Q: The target is an arginine transporter from Rhodobacterales: MTRAASGPISRACLSSDRKSRNSQLCGCIQAAADRTLSKSDQNLAASFYGNPQKAQDVRQSNRTGDEIFWQKYKNYSETAEAICQIR

The starting minibinder is: QKLSKSRKKYANKLFQEALKILQENPDDEKKVKKGLKIFKILDKIYDFLTGKSKGFAGIFALMYKIIYSN

Co-folded model of the target and the binder:
Amino acid sequence: MTRAASGPISRACLSSDRKSRNSQLCGCIQAAADRTLSKSDQNLAASFYGNPQKAQDVRQSNRTGDEIFWQKYKNYSETAEAICQIR
Amino acid sequence: QKLSKSRKKYANKLFQEALKILQENPDDEKKVKKGLKIFKILDKIYDFLTGKSKGFAGIFALMYKIIYSN
């Protein structure tokens, strides 16, 4: 059964990937995002690949919108870990 | 519940140190483990101070494995 998906997170993942052997993982973490994140949340999450400090800034933020996003992002990471067999 | 400005600055320093270790030493398993351990320490600091945020170190380890190592 194929779990690959196409979207902003998979594109960012593939653009950062040194080797194409990670393409199934990039698709799998996109599939997790499709379950847990809105399209705008996915765009923000994708931007973290090119700018990891941005993720740290959002994690530290006390703005309500950023706190809501971070809760969804944490749920996304737990979903991706479960679905994609990541440790 | 808020992090103070000085705590944010300290956390940012730790975050950047971990990134630098991982970016400069992608093939050195001991240094990679050290960098990932710092991300775990950040998770514990944030959990203690805010009562929020679990799994953050996991997603950054995933990003690192995809971006910076084979």

A: All structures and binding outcomes here are computed, not measured.

Q: What does the binder mutation A18G do?

A: Ala18, in helix 1, has no lasting contact with the target. The mutation is predicted to be harmless, and glycine makes no steady contact either. The starting design remains the current lead.

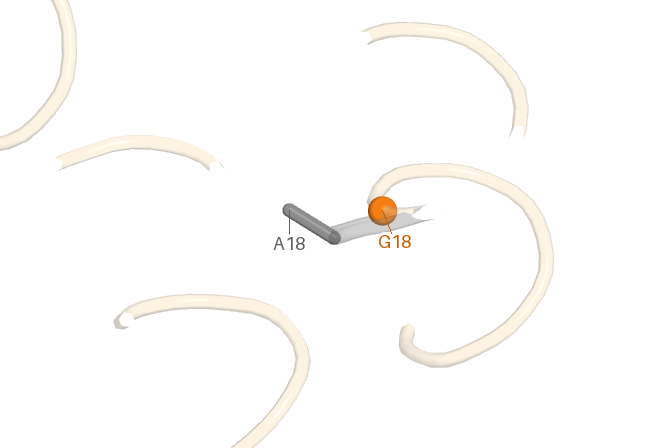
A18G has no target residue near enough to draw; close-ups show old side chains gray, new ones orange and target residues blue. In every panel, a dashed line is a polar contact in that particular model; a bond that most other predictions lack is treated as absent in the text.

Q: And K54G?

A: Binder loop residue Lys54 only grazes target Lys74. This design scores about level with the current lead and is not kept. Gly54 brushes target Trp70 and Lys74, so the lysine side chain probably adds little here.

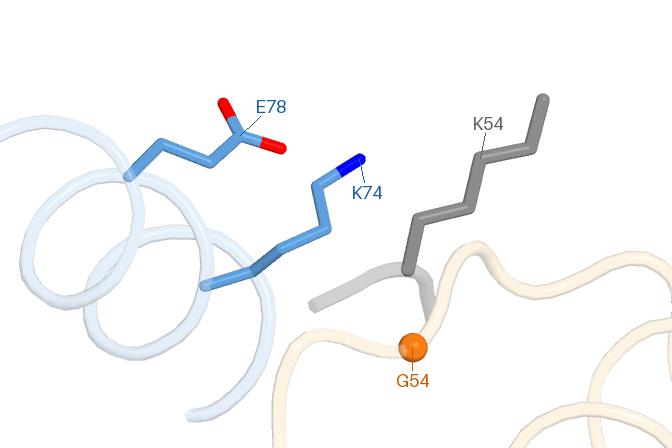
K54G beside target Lys74 and Glu78.

Q: What about L3Y+K8Q+F15R+L19V?

A: Binder loop residue Leu3 skims target Gln60. In helix 1, Lys8 hydrogen-bonds to that glutamine, Phe15 rests on target Pro52, Gln53 and Gln56, and Leu19 meets the same proline. The design is predicted to bind worse and is dropped. No reliable binding arrangement emerges; losing hydrophobic cover over Pro52 may contribute.

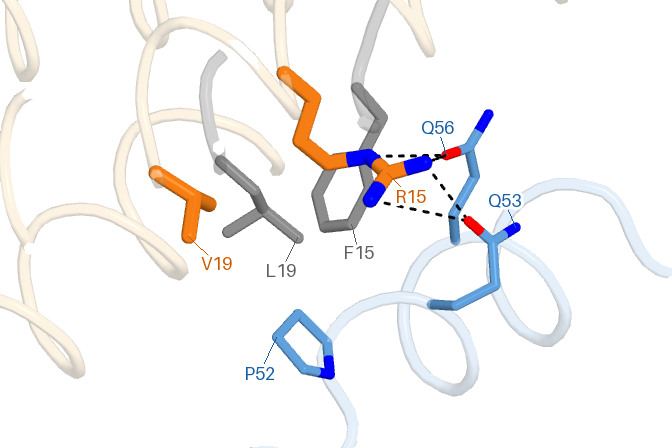
F15R+L19V with target Pro52, Gln53 and Gln56.

Q: How does I67P fare?

A: Ile67, in binder helix 3, lies against target Ser16 and Tyr49. Predicted binding is about unchanged, and the current lead stays. The binder shifts, with Pro67 meeting target Arg87. New contacts may offset proline's usual cost to a helix.

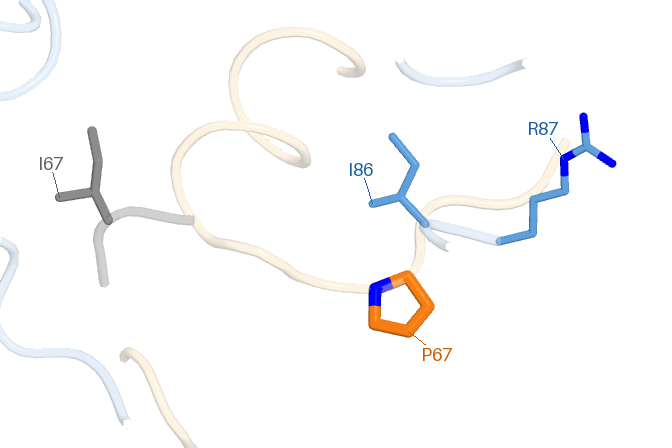
I67P near target Ile86 and Arg87, with the old binder overlaid on the new pose.

Q: What does L62F do?

A: Leu62, also in helix 3, nestles against target Leu25, Ile29 and Ile86. The swap is predicted to be harmless but is not kept. Phe62 touches target Tyr76, Ser77, Ala80, Glu81 and Ile86, apparently trading one patch for a comparable one.

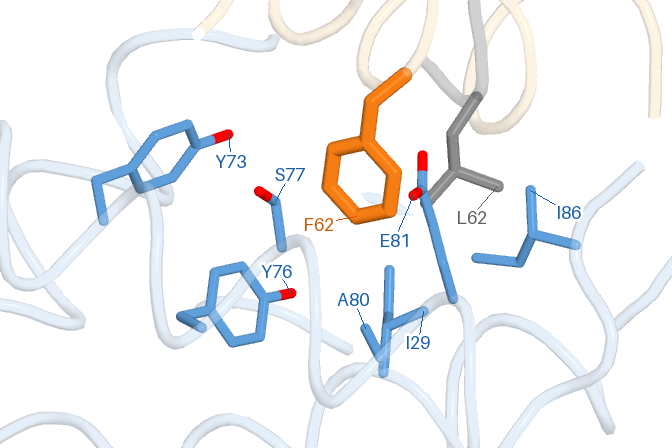
L62F among target Tyr76, Ser77, Ala80, Glu81 and Ile86.

Q: And Y46F+S53P+F56V+G58K?

A: Tyr46, in binder helix 2, hydrogen-bonds to target Gln56 and Gln60 and leans on Arg59 and Gln60. In the binder's loop, Ser53 grazes target Lys74 and Phe56 touches target Arg59. Gly58, in helix 3, has no steady partner. This design scores far above the current lead and replaces it.

Phe46 keeps the packing without the hydrogen bonds, and Pro53 makes no lasting contact. Val56 settles against target Trp70, Tyr73, Lys74 and Ser77, while Lys58 reaches target Glu81, though near the like-charged Arg87. The backbone of binder Gly55 gains a hydrogen bond to target Ser77. A better-seated loop may explain the gain, but no single mutation can take credit.

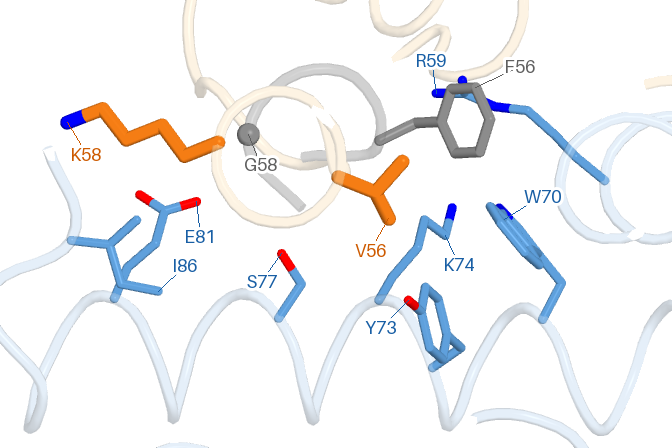
F56V+G58K with target Arg59, Trp70, Tyr73, Lys74, Ser77 and Glu81.

Q: What does L62F do in this background?

A: Binder Leu62 now touches target Leu25 and Ile86. Here the mutation is expected to hurt greatly, so leucine stays. The ring again reaches target Ser77 and Glu81, the binder shifts, and its Gly55 hydrogen bond disappears. Phenylalanine plausibly competes for surface that binder Val56 and Lys58 now occupy.

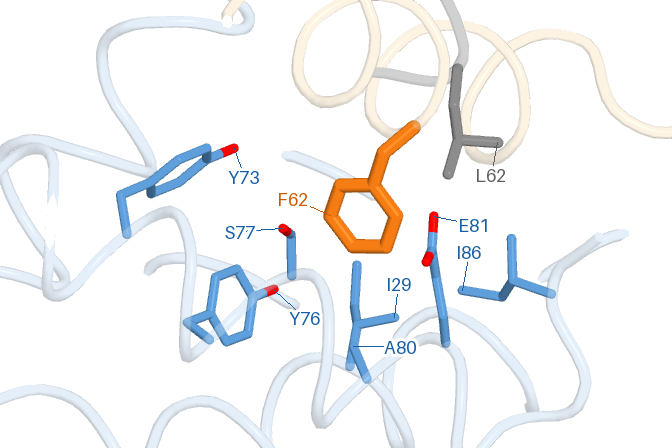
L62F near target Tyr76, Ser77 and Glu81, with the old binder overlaid on the new pose.

Q: How about N70Q?

A: Asn70, at the binder's tip, lightly touches target Arg18, Lys19 and Arg21. The design is predicted to bind better and becomes the current lead. Gln70 merely brushes target Arg18 and Lys19, and binder Asp27 loses its salt bridge to target Arg21, so the contacts do not explain the gain.

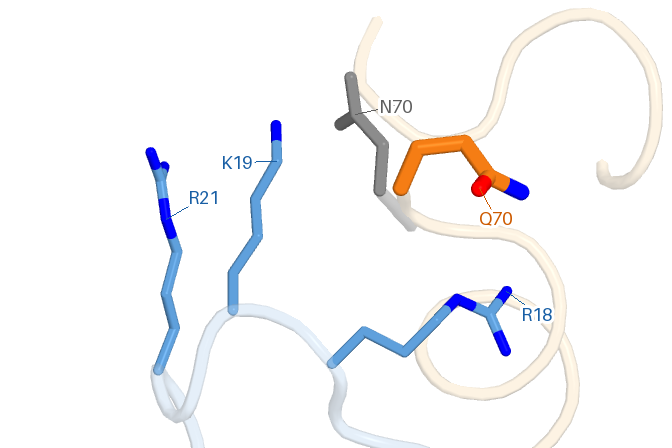
N70Q beside target Arg18, Lys19 and Arg21.

Q: What happens with I59F?

A: Ile59, in binder helix 3, sits on target Ser77 and Ile86. The design scores below the current lead and is set aside. Phe59 adds target Ile29, Tyr73, Tyr76 and Ala80, but binder Val56, Met63 and Tyr64 lose contacts. The larger ring may unseat its neighbors.

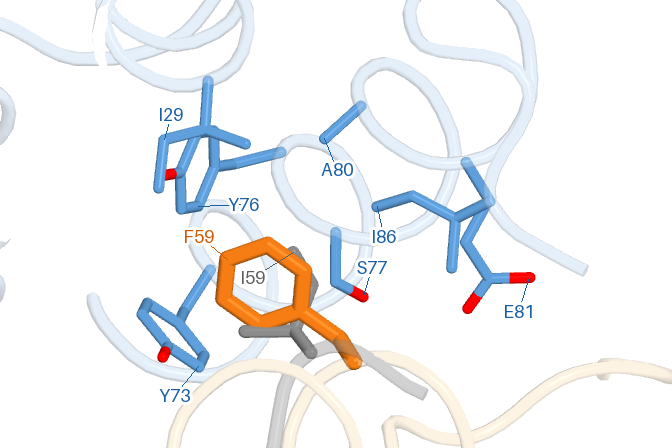
I59F among target Ile29, Tyr73, Tyr76, Ser77 and Ile86.

Q: And F15V+L36W+K58R+I59E?

A: Binder Phe15 contacts target Gln53 and Gln56, and Leu36 skims target Arg87. Binder Lys58 and Ile59 share target Ile86 and touch Glu81 and Ser77, respectively. The combination is predicted to be very harmful and is discarded. It cannot be placed reliably; burying a charge at position 59 is one possible cause.

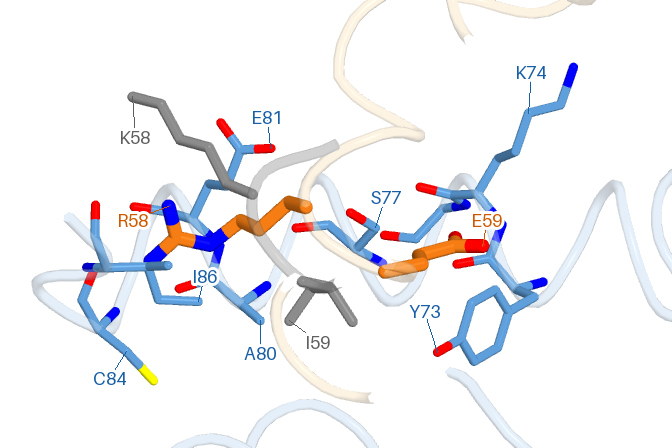
I59E+K58R, overlaid on the earlier pose, near target Ser77, Glu81 and Ile86.

Q: What about L62I?

A: Binder Leu62 rests on target Leu25 and Ile86. Its isomer is predicted to bind far worse and is not kept. Ile62 has the same partners, so the contacts leave this unexplained, though branching near the backbone may suit the helix poorly.

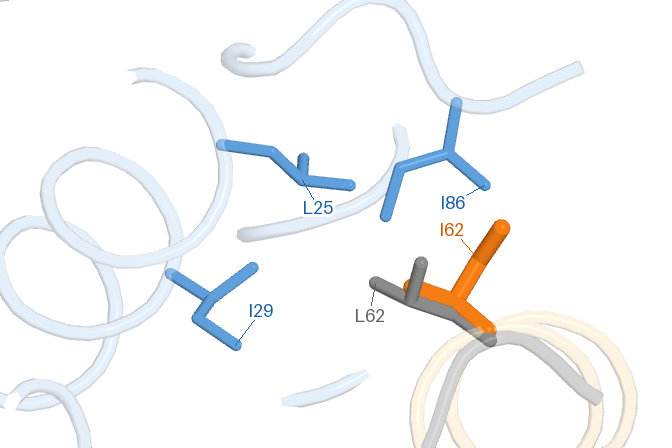
L62I with target Leu25, Ile29 and Ile86.

Q: And L62F with Gln70 in place?

A: Binder Leu62 still meets target Leu25 and Ile86. The design scores far below the current lead, which stays. Phe62 moves to the patch around target Ser77 and Glu81, the binder shifts, and its Lys8 loses hydrogen bonds to target Gln60 and Asn62. Crowding again seems likely.

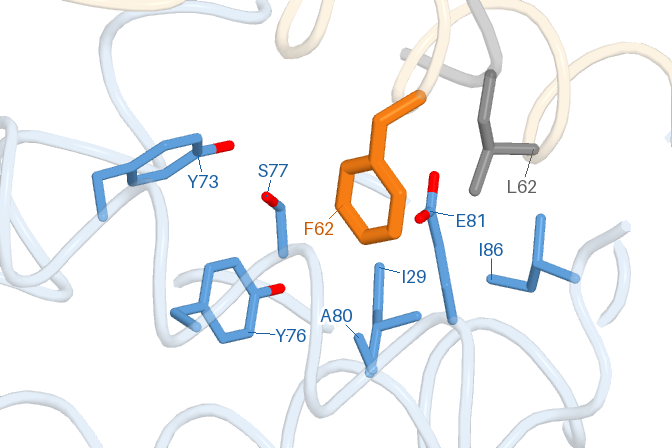
L62F near target Ser77, Ala80 and Glu81, with the old binder overlaid on the new pose.

Q: How does A11K+F46I+K54R+K58R fare?

A: Binder Ala11 grazes target Gln56 and Gln60, and Phe46 lies on target Arg59 and Gln60. Binder Lys54 now forms a salt bridge with target Glu78, while Lys58 meets target Glu81 and Ile86. These mutations are expected to hurt badly and are dropped. No dependable complex emerges. Both arginines preserve charge, so shape or the added Lys11 charge may be responsible.

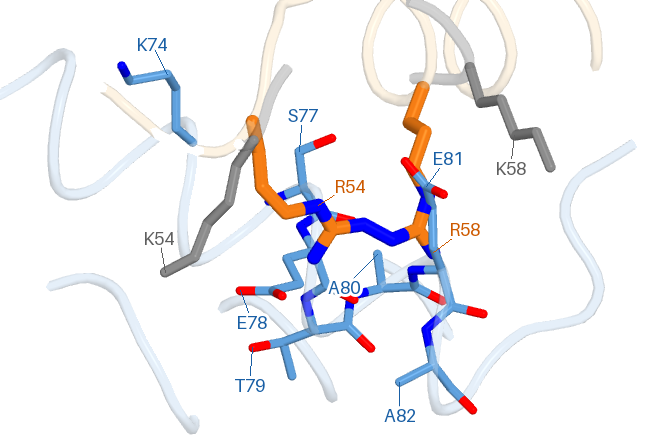
K54R+K58R, overlaid on the earlier pose, near target Glu78 and Glu81.

Q: What about A11Q+F46W+F60Y+I66M?

A: Binder Ala11 and Phe46 sit by target Gln60, as before. In helix 3, Phe60 touches target Ala55 and Trp70, and Ile66 touches target Ser16, Asp17 and Asn22. The design is predicted to bind much worse and is not kept.

Gln11 makes only light contact, Trp46 retains its partners, and Tyr60 hydrogen-bonds to target Gln56 and Arg59. The binder shifts, taking Met66 to target Ile29, Tyr76, Ser77 and Ile86. Added bulk may displace helix 3, though the individual effects cannot be separated.

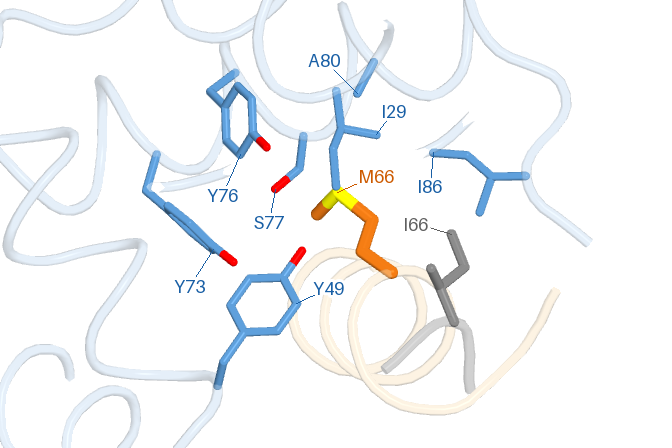
I66M near target Ile29, Tyr76, Ser77 and Ile86, with the old binder overlaid on the new pose.

Q: What does M63K do?

A: Met63, in binder helix 3, presses against target Phe48 and Tyr49. Lysine is predicted to be very harmful, so methionine stays. Lys63 keeps only target Tyr49, and the binder shifts. This aromatic patch probably accommodates a charge poorly.

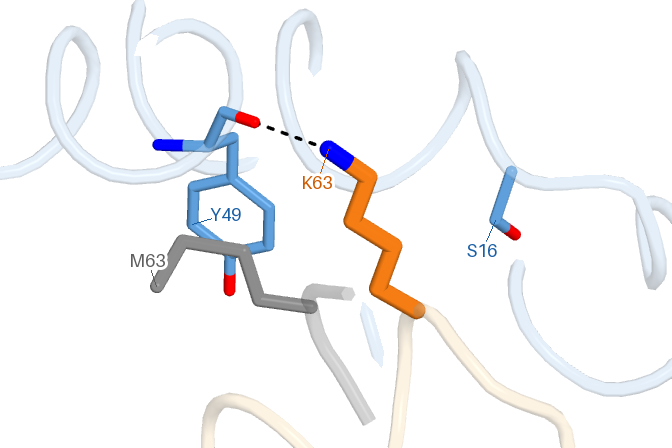
M63K near target Ser16 and Tyr49, with the old binder overlaid on the new pose.

Q: And N12D+V56L+L62F+I67P?

A: Binder Asn12 hydrogen-bonds to target Gln53, Val56 fits the patch around target Trp70, Leu62 meets target Leu25 and Ile86, and Ile67 touches target Tyr49. The design scores far below the current lead and is dropped. Its placement is uncertain. L62F alone is already expected to hurt greatly here, so the other mutations cannot be judged.

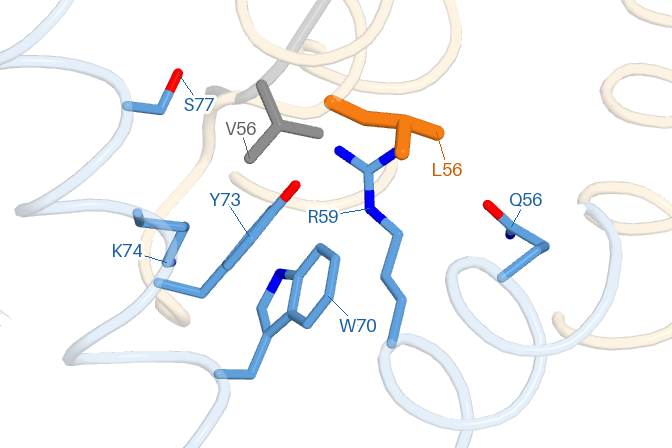
V56L, overlaid on the earlier pose, near target Trp70, Tyr73, Lys74 and Ser77.

Q: Which design comes out best overall?

A: The one carrying Y46F+S53P+F56V+G58K+N70Q, predicted to bind far better than the start: QKLSKSRKKYANKLFQEALKILQENPDDEKKVKKGLKIFKILDKIFDFLTGKPKGVAKIFALMYKIIYSQ

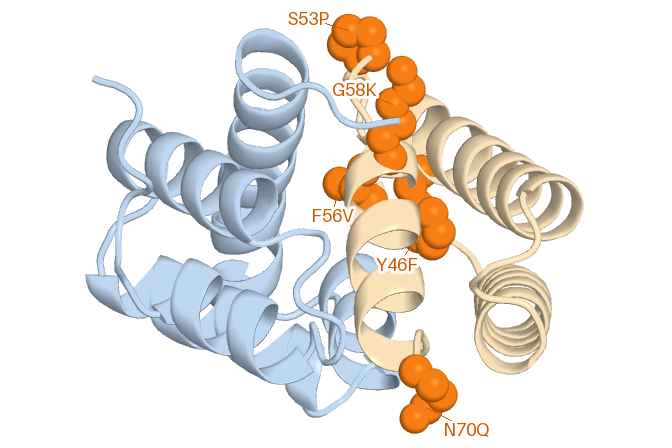
The final complex, with the target pale blue, the binder pale orange and mutated side chains as orange spheres.

Q: What does this target want from a binder?

A: The predictions favor a closely fitted hydrophobic face on binder helix 3: Ile59 and Leu62 against target Ile86, Phe60 against target Trp70, and Met63 against target Phe48 and Tyr49. They favor Phe46, Pro53, Val56 and Lys58 as a group, with compact valine by target Tyr73 and lysine by target Glu81, plus glutamine at binder position 70.

The best model also retains binder Lys8 and Asn12 hydrogen-bonding to target Gln60 and Gln53, hydrophobic Phe15 and Leu19 around target Pro52 and Gln53, and acidic Asp43 paired with target Arg59. In this background, the predictions argue against aromatic rings at binder positions 59 and 62, isoleucine at 62 and lysine at 63. Fit appears to matter more than touching extra residues.